A tryptophan beside the active-site cysteines is the most distinctive residue of this site on bacterial thioredoxin. The binder is a nanobody. All structures here are modelled, and each effect on binding is computed from the modelled interface rather than measured.

Target: MAVTNVTDADFANETNEGLVLADLGAPWCGPCKMIAPVLEELDAEMSGKAKIVKLDVDQNPETAQEYGVMSIPTLLFFKDGELVDKKVGFKSREELAETLNQHQ

Starting binder: QWQLVESGGGLVQAGGSLRLSCTASGFTFSDYDNGWYRQTAGNEREWVAFIYSDGSAFYADSVKGRFTISRDNAKNTVYLQMNSLKPEDTAVYYCATPDPTRPFKFSWGQGTPVTVSS

Predicted structure:
Amino acid sequence: MAVTNVTDADFANETNEGLVLADLGAPWCGPCKMIAPVLEELDAEMSGKAKIVKLDVDQNPETAQEYGVMSIPTLLFFKDGELVDKKVGFKSREELAETLNQHQ
Amino acid sequence: QWQLVESGGGLVQAGGSLRLSCTASGFTFSDYDNGWYRQTAGNEREWVAFIYSDGSAFYADSVKGRFTISRDNAKNTVYLQMNSLKPEDTAVYYCATPDPTRPFKFSWGQGTPVTVSS
Repeated sequence: MAVTNVTDADFANETNEGLVLADLGAPWCGPCKMIAPVLEELDAEMSGKAKIVKLDVDQNPETAQEYGVMSIPTLLFFKDGELVDKKVGFKSREELAETLNQHQ
Repeated sequence: QWQLVESGGGLVQAGGSLRLSCTASGFTFSDYDNGWYRQTAGNEREWVAFIYSDGSAFYADSVKGRFTISRDNAKNTVYLQMNSLKPEDTAVYYCATPDPTRPFKFSWGQGTPVTVSS
């Protein structure tokens, strides 16, 4: 329950401060369903260190277009509002945690 | 201008096997992620299997170990090998791929019906 849903309207506000992982996906996407429990575990693991948000690209196409999303899920990593990394497709909790720790 | 055509469905006894095919025209599968979904009457489509452009494959828990997704780039075709079929696998099976003009939206074929009898 800690992963926050965001929209095109509030994406910049929700990613502009601190270390943020944004999950761009869709509910019909099978691998997006697989990564959801991974992100909930990661959110608990990274409490106080990073924020995790998710955006539905079907309902919010402007953000997907802005970041050139061609395949889902796409995971965008922000540090103080700056995009510092991008991962495409399913990734393990270990890989995502490593990426977050690298940008702390 | 481009389309997906599924084939290979039919009637099979429980425990049997079928191989579904999805052939693209007007575009090349190797550039895109592909998926198989299935639907029974009155229900939402259920994800079955997904293959990324790099060849990585993922499966729903209900079919893992029984179904295999693969791609033959020379034939511009994606396959779903379905083994150890159960009556609950009965559905219309759909092939899906991202729309080349809107890659976060999937486009679907017409579907191929599969019936698994006990």

Initially, the binder's Tyr37 and Phe106 meet target Trp28, while binder Trp47, Phe50, Tyr52 and Phe58 cover a patch around target Pro31, Met34 and Phe90. Binder Asp33 hydrogen-bonds to target Ser71. Each step edits the working design, meaning the best so far.

## Step 1: CDR2 and CDR3

What does S53R/P103G do?

Result: The pair ranks better and is kept. Binder Ser53 has no stable contact, whereas Arg53 lies against target Met70 and hydrogen-bonds to its backbone and to Ser71. Binder Gly103 gives up proline's contact with Met70 and only grazes target Val57, Asp58 and Pro61. The binder's Tyr52, Pro100 and Phe104 gain contacts with target Ser71, Met70 and Trp28 respectively, although binder Lys105 loses its salt bridge to Asp58. This step cannot apportion credit between the edits.

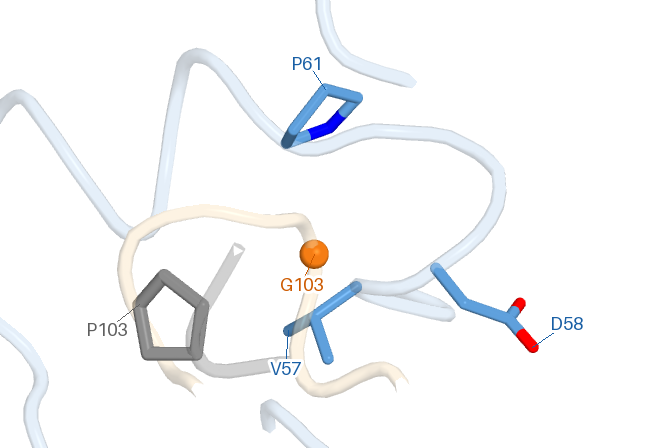
P103G near target Val57, Asp58 and Pro61, with the old binder laid onto the new pose, the old side chain gray, the new residue orange and the target's residues blue. Dashes in these pictures mark polar contacts in a single prediction; the text counts only contacts that most of the models share.

## Step 2: Two phenylalanines

How does F50Y/F58L compare?

Result: It ranks about the same and is not adopted. Binder position 50 still touches target Pro31, and position 58 still covers target Pro31, Met34 and Phe90, suggesting that this nonpolar patch accepts leucine as well as a ring. The binder's Lys105 salt bridge returns, while its Tyr52 stops packing against target Ile72.

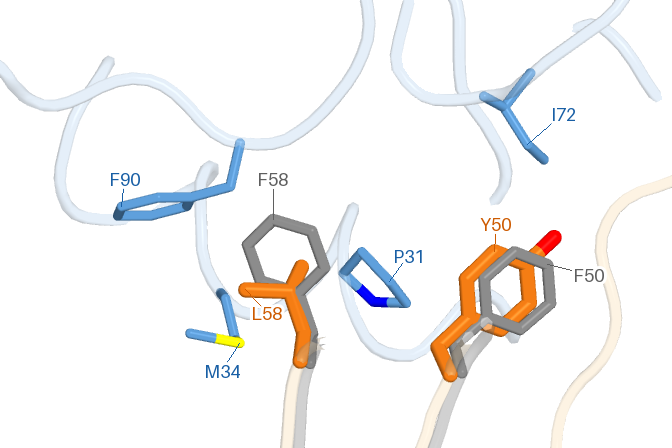
F50Y/F58L with target Pro31, Met34, Ile72 and Phe90.

## Step 3: Position 106

What follows from F106V?

Result: The predicted effect is large and positive, and Val106 joins the working design. Like phenylalanine, valine rests against target Trp28, but now binder Tyr37 and Pro98 pack there too. The smaller side chain probably lets its neighbours close around the broad indole ring.

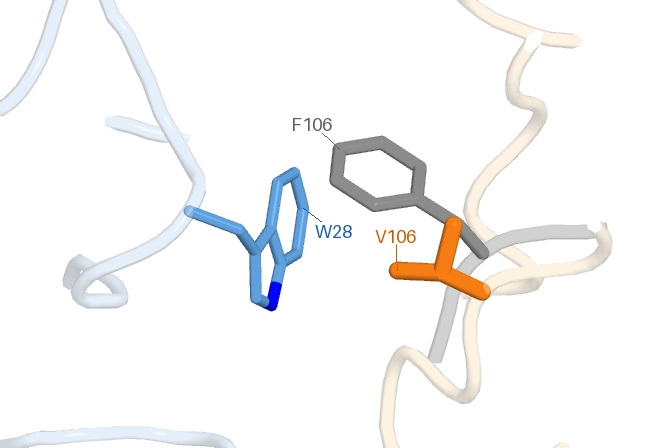
F106V beside target Trp28.

## Step 4: Positions 53 and 106

How does R53I/V106F fare?

Result: It is a far poorer predicted binder and is dropped. Isoleucine's side chain cannot replace arginine's hydrogen bond to the target's Met70 backbone, and it hardly reaches that loop. Binder Phe106 still meets target Trp28, but binder Tyr37 no longer packs there, and binder Phe58 leaves target Pro31 and Met34. Reversing step 3 could explain much of the loss.

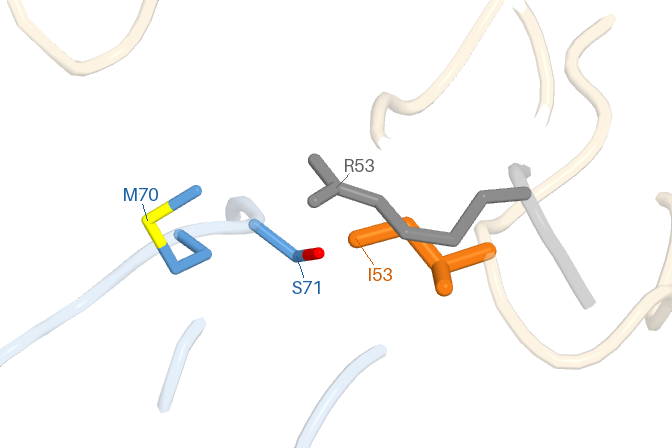
R53I near target Met70 and Ser71.

## Step 5: Position 104

What is the effect of F104N?

Result: The design ranks far worse, so binder Phe104 stays. Its ring contacts target Trp28, Val57 and the stretch from Val69 to Ile72, while asparagine only brushes the area. A short, polar amide apparently cannot fill this largely hydrophobic space.

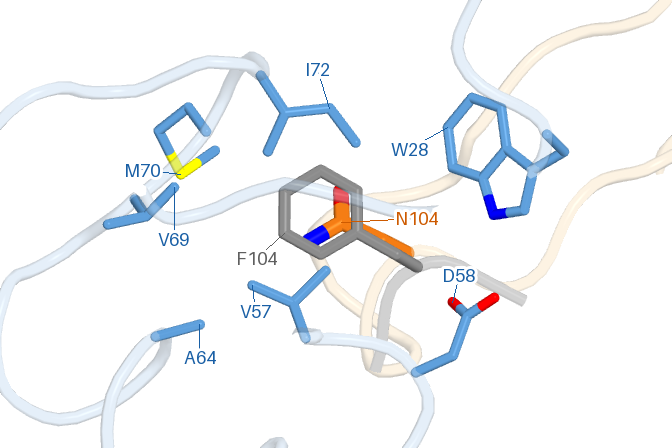
F104N among target Trp28, Val57, Val69, Met70 and Ile72.

## Step 6: Valine or leucine

Where does V106L rank?

Result: About level with the working design, which keeps valine. Both side chains lie against target Trp28, so the position seems to tolerate either branched aliphatic residue more readily than phenylalanine.

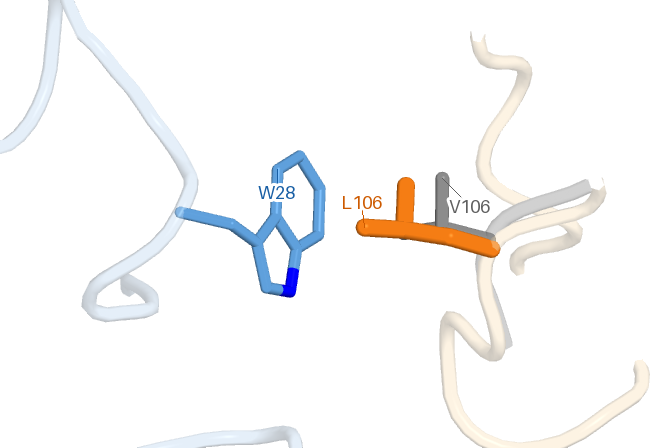
V106L beside target Trp28.

## Step 7: CDR1 and CDR2

What happens with F29L/D33N/A57T?

Result: The predicted effect is negative, and the edits are discarded. Binder Asn33 keeps aspartate's hydrogen bond to target Ser71, and binder positions 29 and 57 have no lasting contact before or after. The losses lie elsewhere: binder Arg53 lets go of target Met70, and binder Tyr37 stops packing against target Trp28. The cause may be indirect and cannot be assigned to one edit.

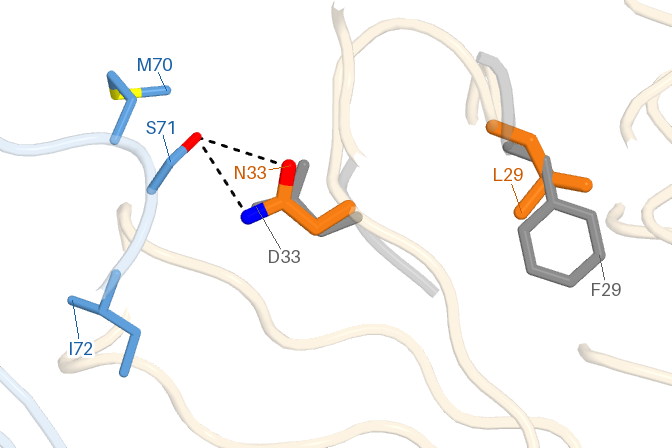
F29L/D33N with target Met70, Ser71 and Ile72.

## Step 8: Adjacent CDR3 residues

What does K105R/V106L change?

Result: Predicted binding is essentially unchanged, and neither edit is kept. Binder position 105 has no steady partner as lysine or arginine. Binder Leu106 maintains the contact with target Trp28, while binder Tyr37 loses its packing there without evident cost.

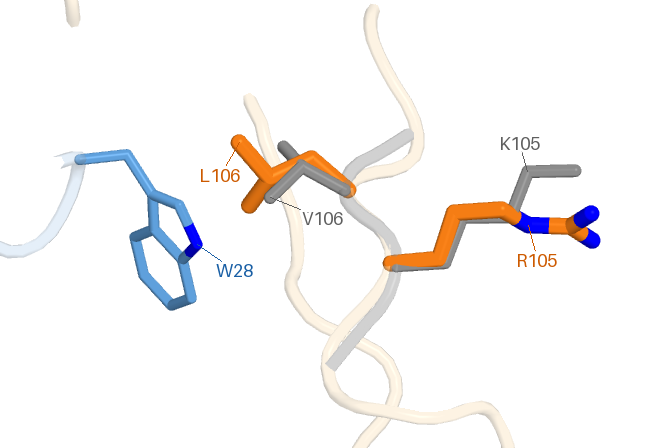
K105R/V106L near target Trp28.

## Step 9: Positions 34 and 58

How does N34M/F58Y perform?

Result: It is a better predicted binder and becomes the working design. Binder residue 34 has no stable target contact in either form. Binder Tyr58 covers target Pro31, Met34 and Phe90 as phenylalanine does, and binder Tyr37 loses its packing against target Trp28. These contacts do not explain the gain.

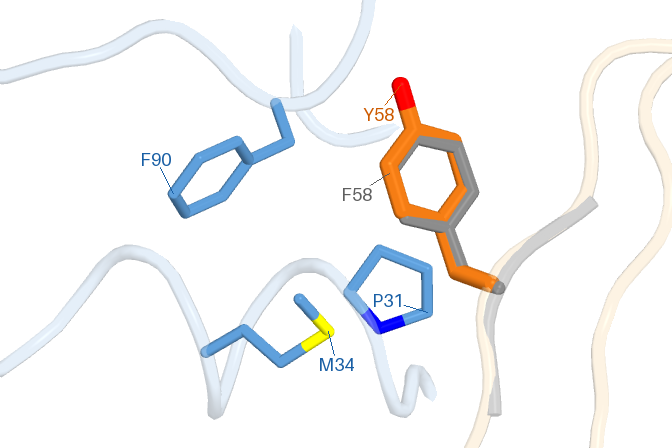
F58Y with target Pro31, Met34 and Phe90.

## Step 10: Serines in CDR3

What comes of P98S/T101S?

Result: The predicted effect is neutral, and the working design stands. Binder Ser98 takes over proline's contact with target Trp28. Binder Thr101 only skims target Met70, so serine has little to lose there.

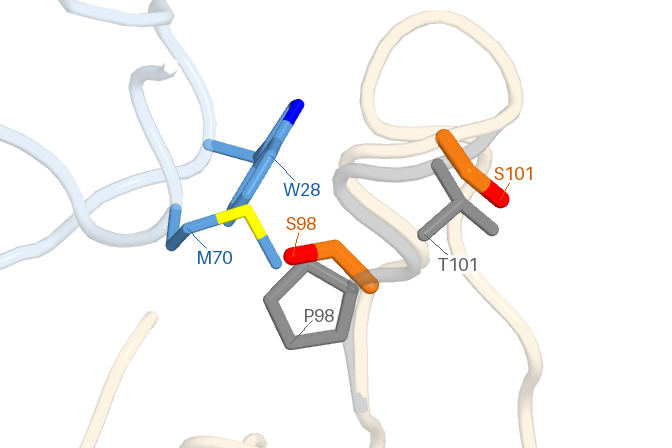
P98S/T101S with target Trp28 and Met70.

## Step 11: Leucine with the serines

How does F50L/P98S/T101S compare?

Result: It also ranks about the same and is set aside. The serines behave as before, and binder Leu50 replaces phenylalanine against target Pro31. Binder Tyr52 and Tyr58 lose contact with target Pro31 and Met34 respectively. A ring at binder position 50 appears dispensable.

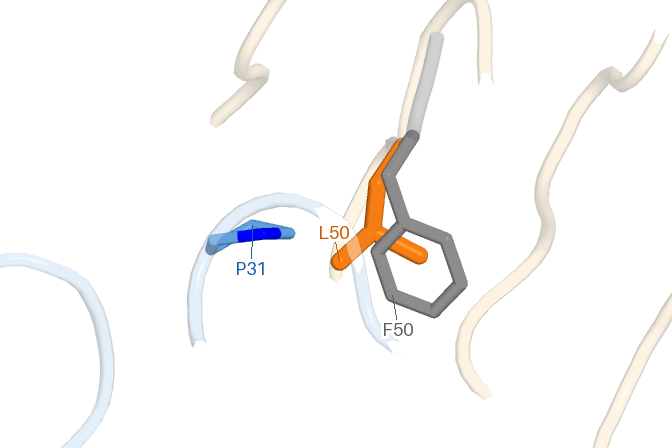
F50L beside target Pro31.

## Step 12: Position 98

What does P98S do alone?

Result: The ranking holds steady, and proline is retained. Either residue touches target Trp28, suggesting that the contact does not require proline's ring. Binder Phe104 loses its contact with target Ser71 at no apparent cost.

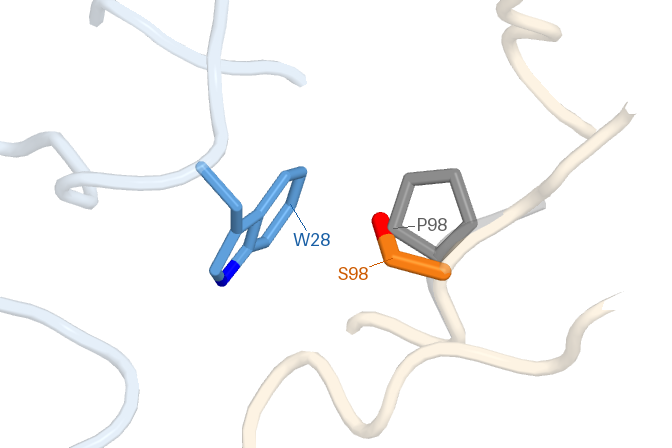
P98S beside target Trp28.

## Step 13: Position 53

What is the effect of R53L?

Result: It ranks worse, so binder Arg53 remains. Leucine makes no stable contact, forfeiting the packing against target Met70 and the hydrogen bonds to its backbone and to Ser71. This single edit suggests that arginine's reach and hydrogen-bond donors suit the loop better than a shorter, purely nonpolar side chain.

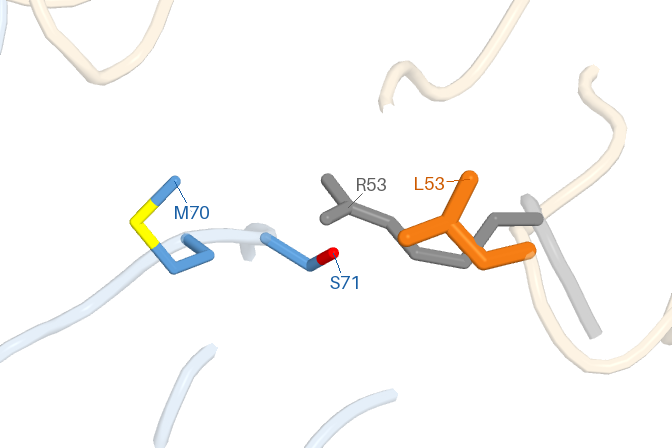
R53L near target Met70 and Ser71.

## Step 14: Along CDR2

How does F50L/S56T/A57T fare?

Result: The predicted effect is positive, and all three edits are carried forward. Binder Leu50 stays on target Pro31, while binder positions 56 and 57 still lack steady contacts. Binder Tyr52 shifts its packing from target Pro31 and Ile72 to Val88 and Gly89, and binder Tyr58 gains a hydrogen bond to the target's Phe90 backbone. Binder Arg53 loses its bond to target Ser71. CDR2 may be settling differently, but no single edit can be credited.

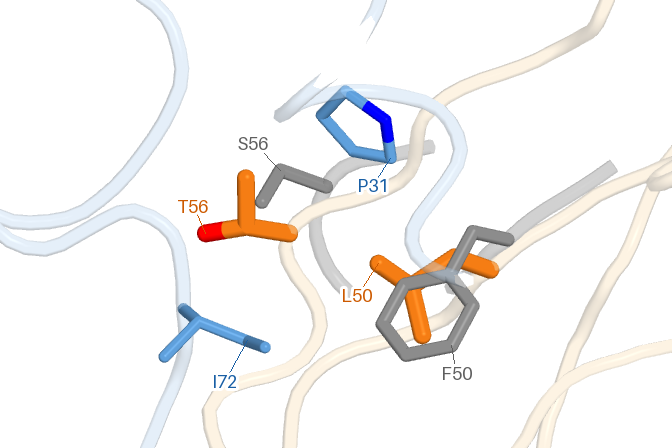
F50L/S56T with target Pro31 and Ile72.

## Step 15: All three CDRs

What happens with D33H/Y58S/T101L?

Result: It ranks far worse and is rejected. In the working design, binder Asp33 bonds to target Ser71, binder Tyr58 engages target Pro31 and Phe90, and binder Thr101 grazes target Met70. The edited binder cannot be placed reliably, so its contacts are unknown and the cause remains uncertain.

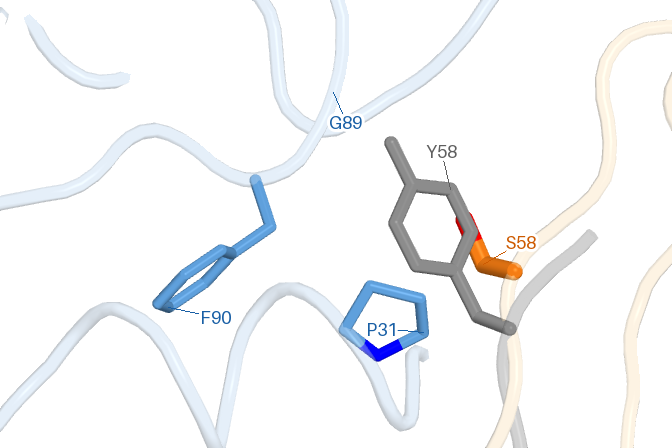
Y58S with target Pro31, Gly89 and Phe90.

## Step 16: Positions 53, 103 and 106

Where does R53I/G103P/V106F rank?

Result: It is a much poorer predicted binder and is not kept. Binder Ile53 loses arginine's hold on target Met70, and binder Pro103 only brushes target Val69. Binder Phe106 still meets target Trp28, but the binder's Tyr37 loses its hydrogen bond there and its Phe104 no longer packs on that tryptophan. Binder Pro100 also leaves Met70. Since R53I/V106F already ranks far worse in step 4, the share due to G103P is unclear.

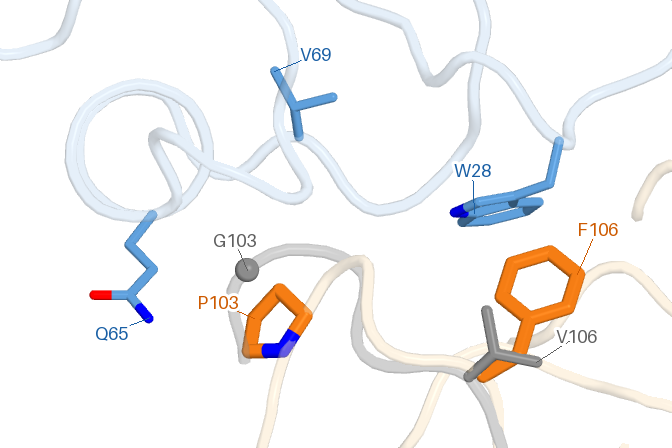
G103P/V106F near target Trp28, Gln65 and Val69, with the old binder laid onto the new pose.

## What the target favors

The best design comes from step 14. It carries N34M/F50L/S53R/S56T/A57T/F58Y/P103G/F106V, ranks far better than the start and has a confidently predicted interface.

Final binder: QWQLVESGGGLVQAGGSLRLSCTASGFTFSDYDMGWYRQTAGNEREWVALIYRDGTTYYADSVKGRFTISRDNAKNTVYLQMNSLKPEDTAVYYCATPDPTRGFKVSWGQGTPVTVSS

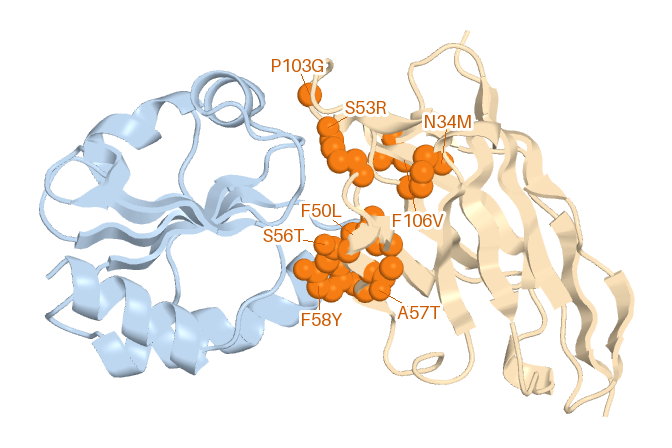
The final complex, with the target pale blue, the binder pale orange and side chains that differ from the start as orange spheres.

Around target Trp28, the predictions favor a large hydrophobic ring at binder position 104 and a smaller aliphatic residue, valine or leucine, at 106. Binder Tyr37 hydrogen-bonds to the tryptophan's backbone. Along the target's Met70 to Ile72 loop, they favor hydrogen-bonding partners: the binder's long Arg53, accompanied by Asp33 and Tyr52.

Over target Pro31, Met34 and Phe90, the models place nonpolar surface from binder Trp47 and positions 50 and 58. The latter two accept leucine or an aromatic ring, and Tyr58 can add a backbone hydrogen bond. Binder positions 98, 101 and 105 tolerate the modest changes P98S, T101S and K105R.

The predictions disfavor asparagine at binder position 104, phenylalanine at 106 and a shorter nonpolar replacement for Arg53. Both sets of edits that replace Asp33 also rank worse, though neither isolates its role.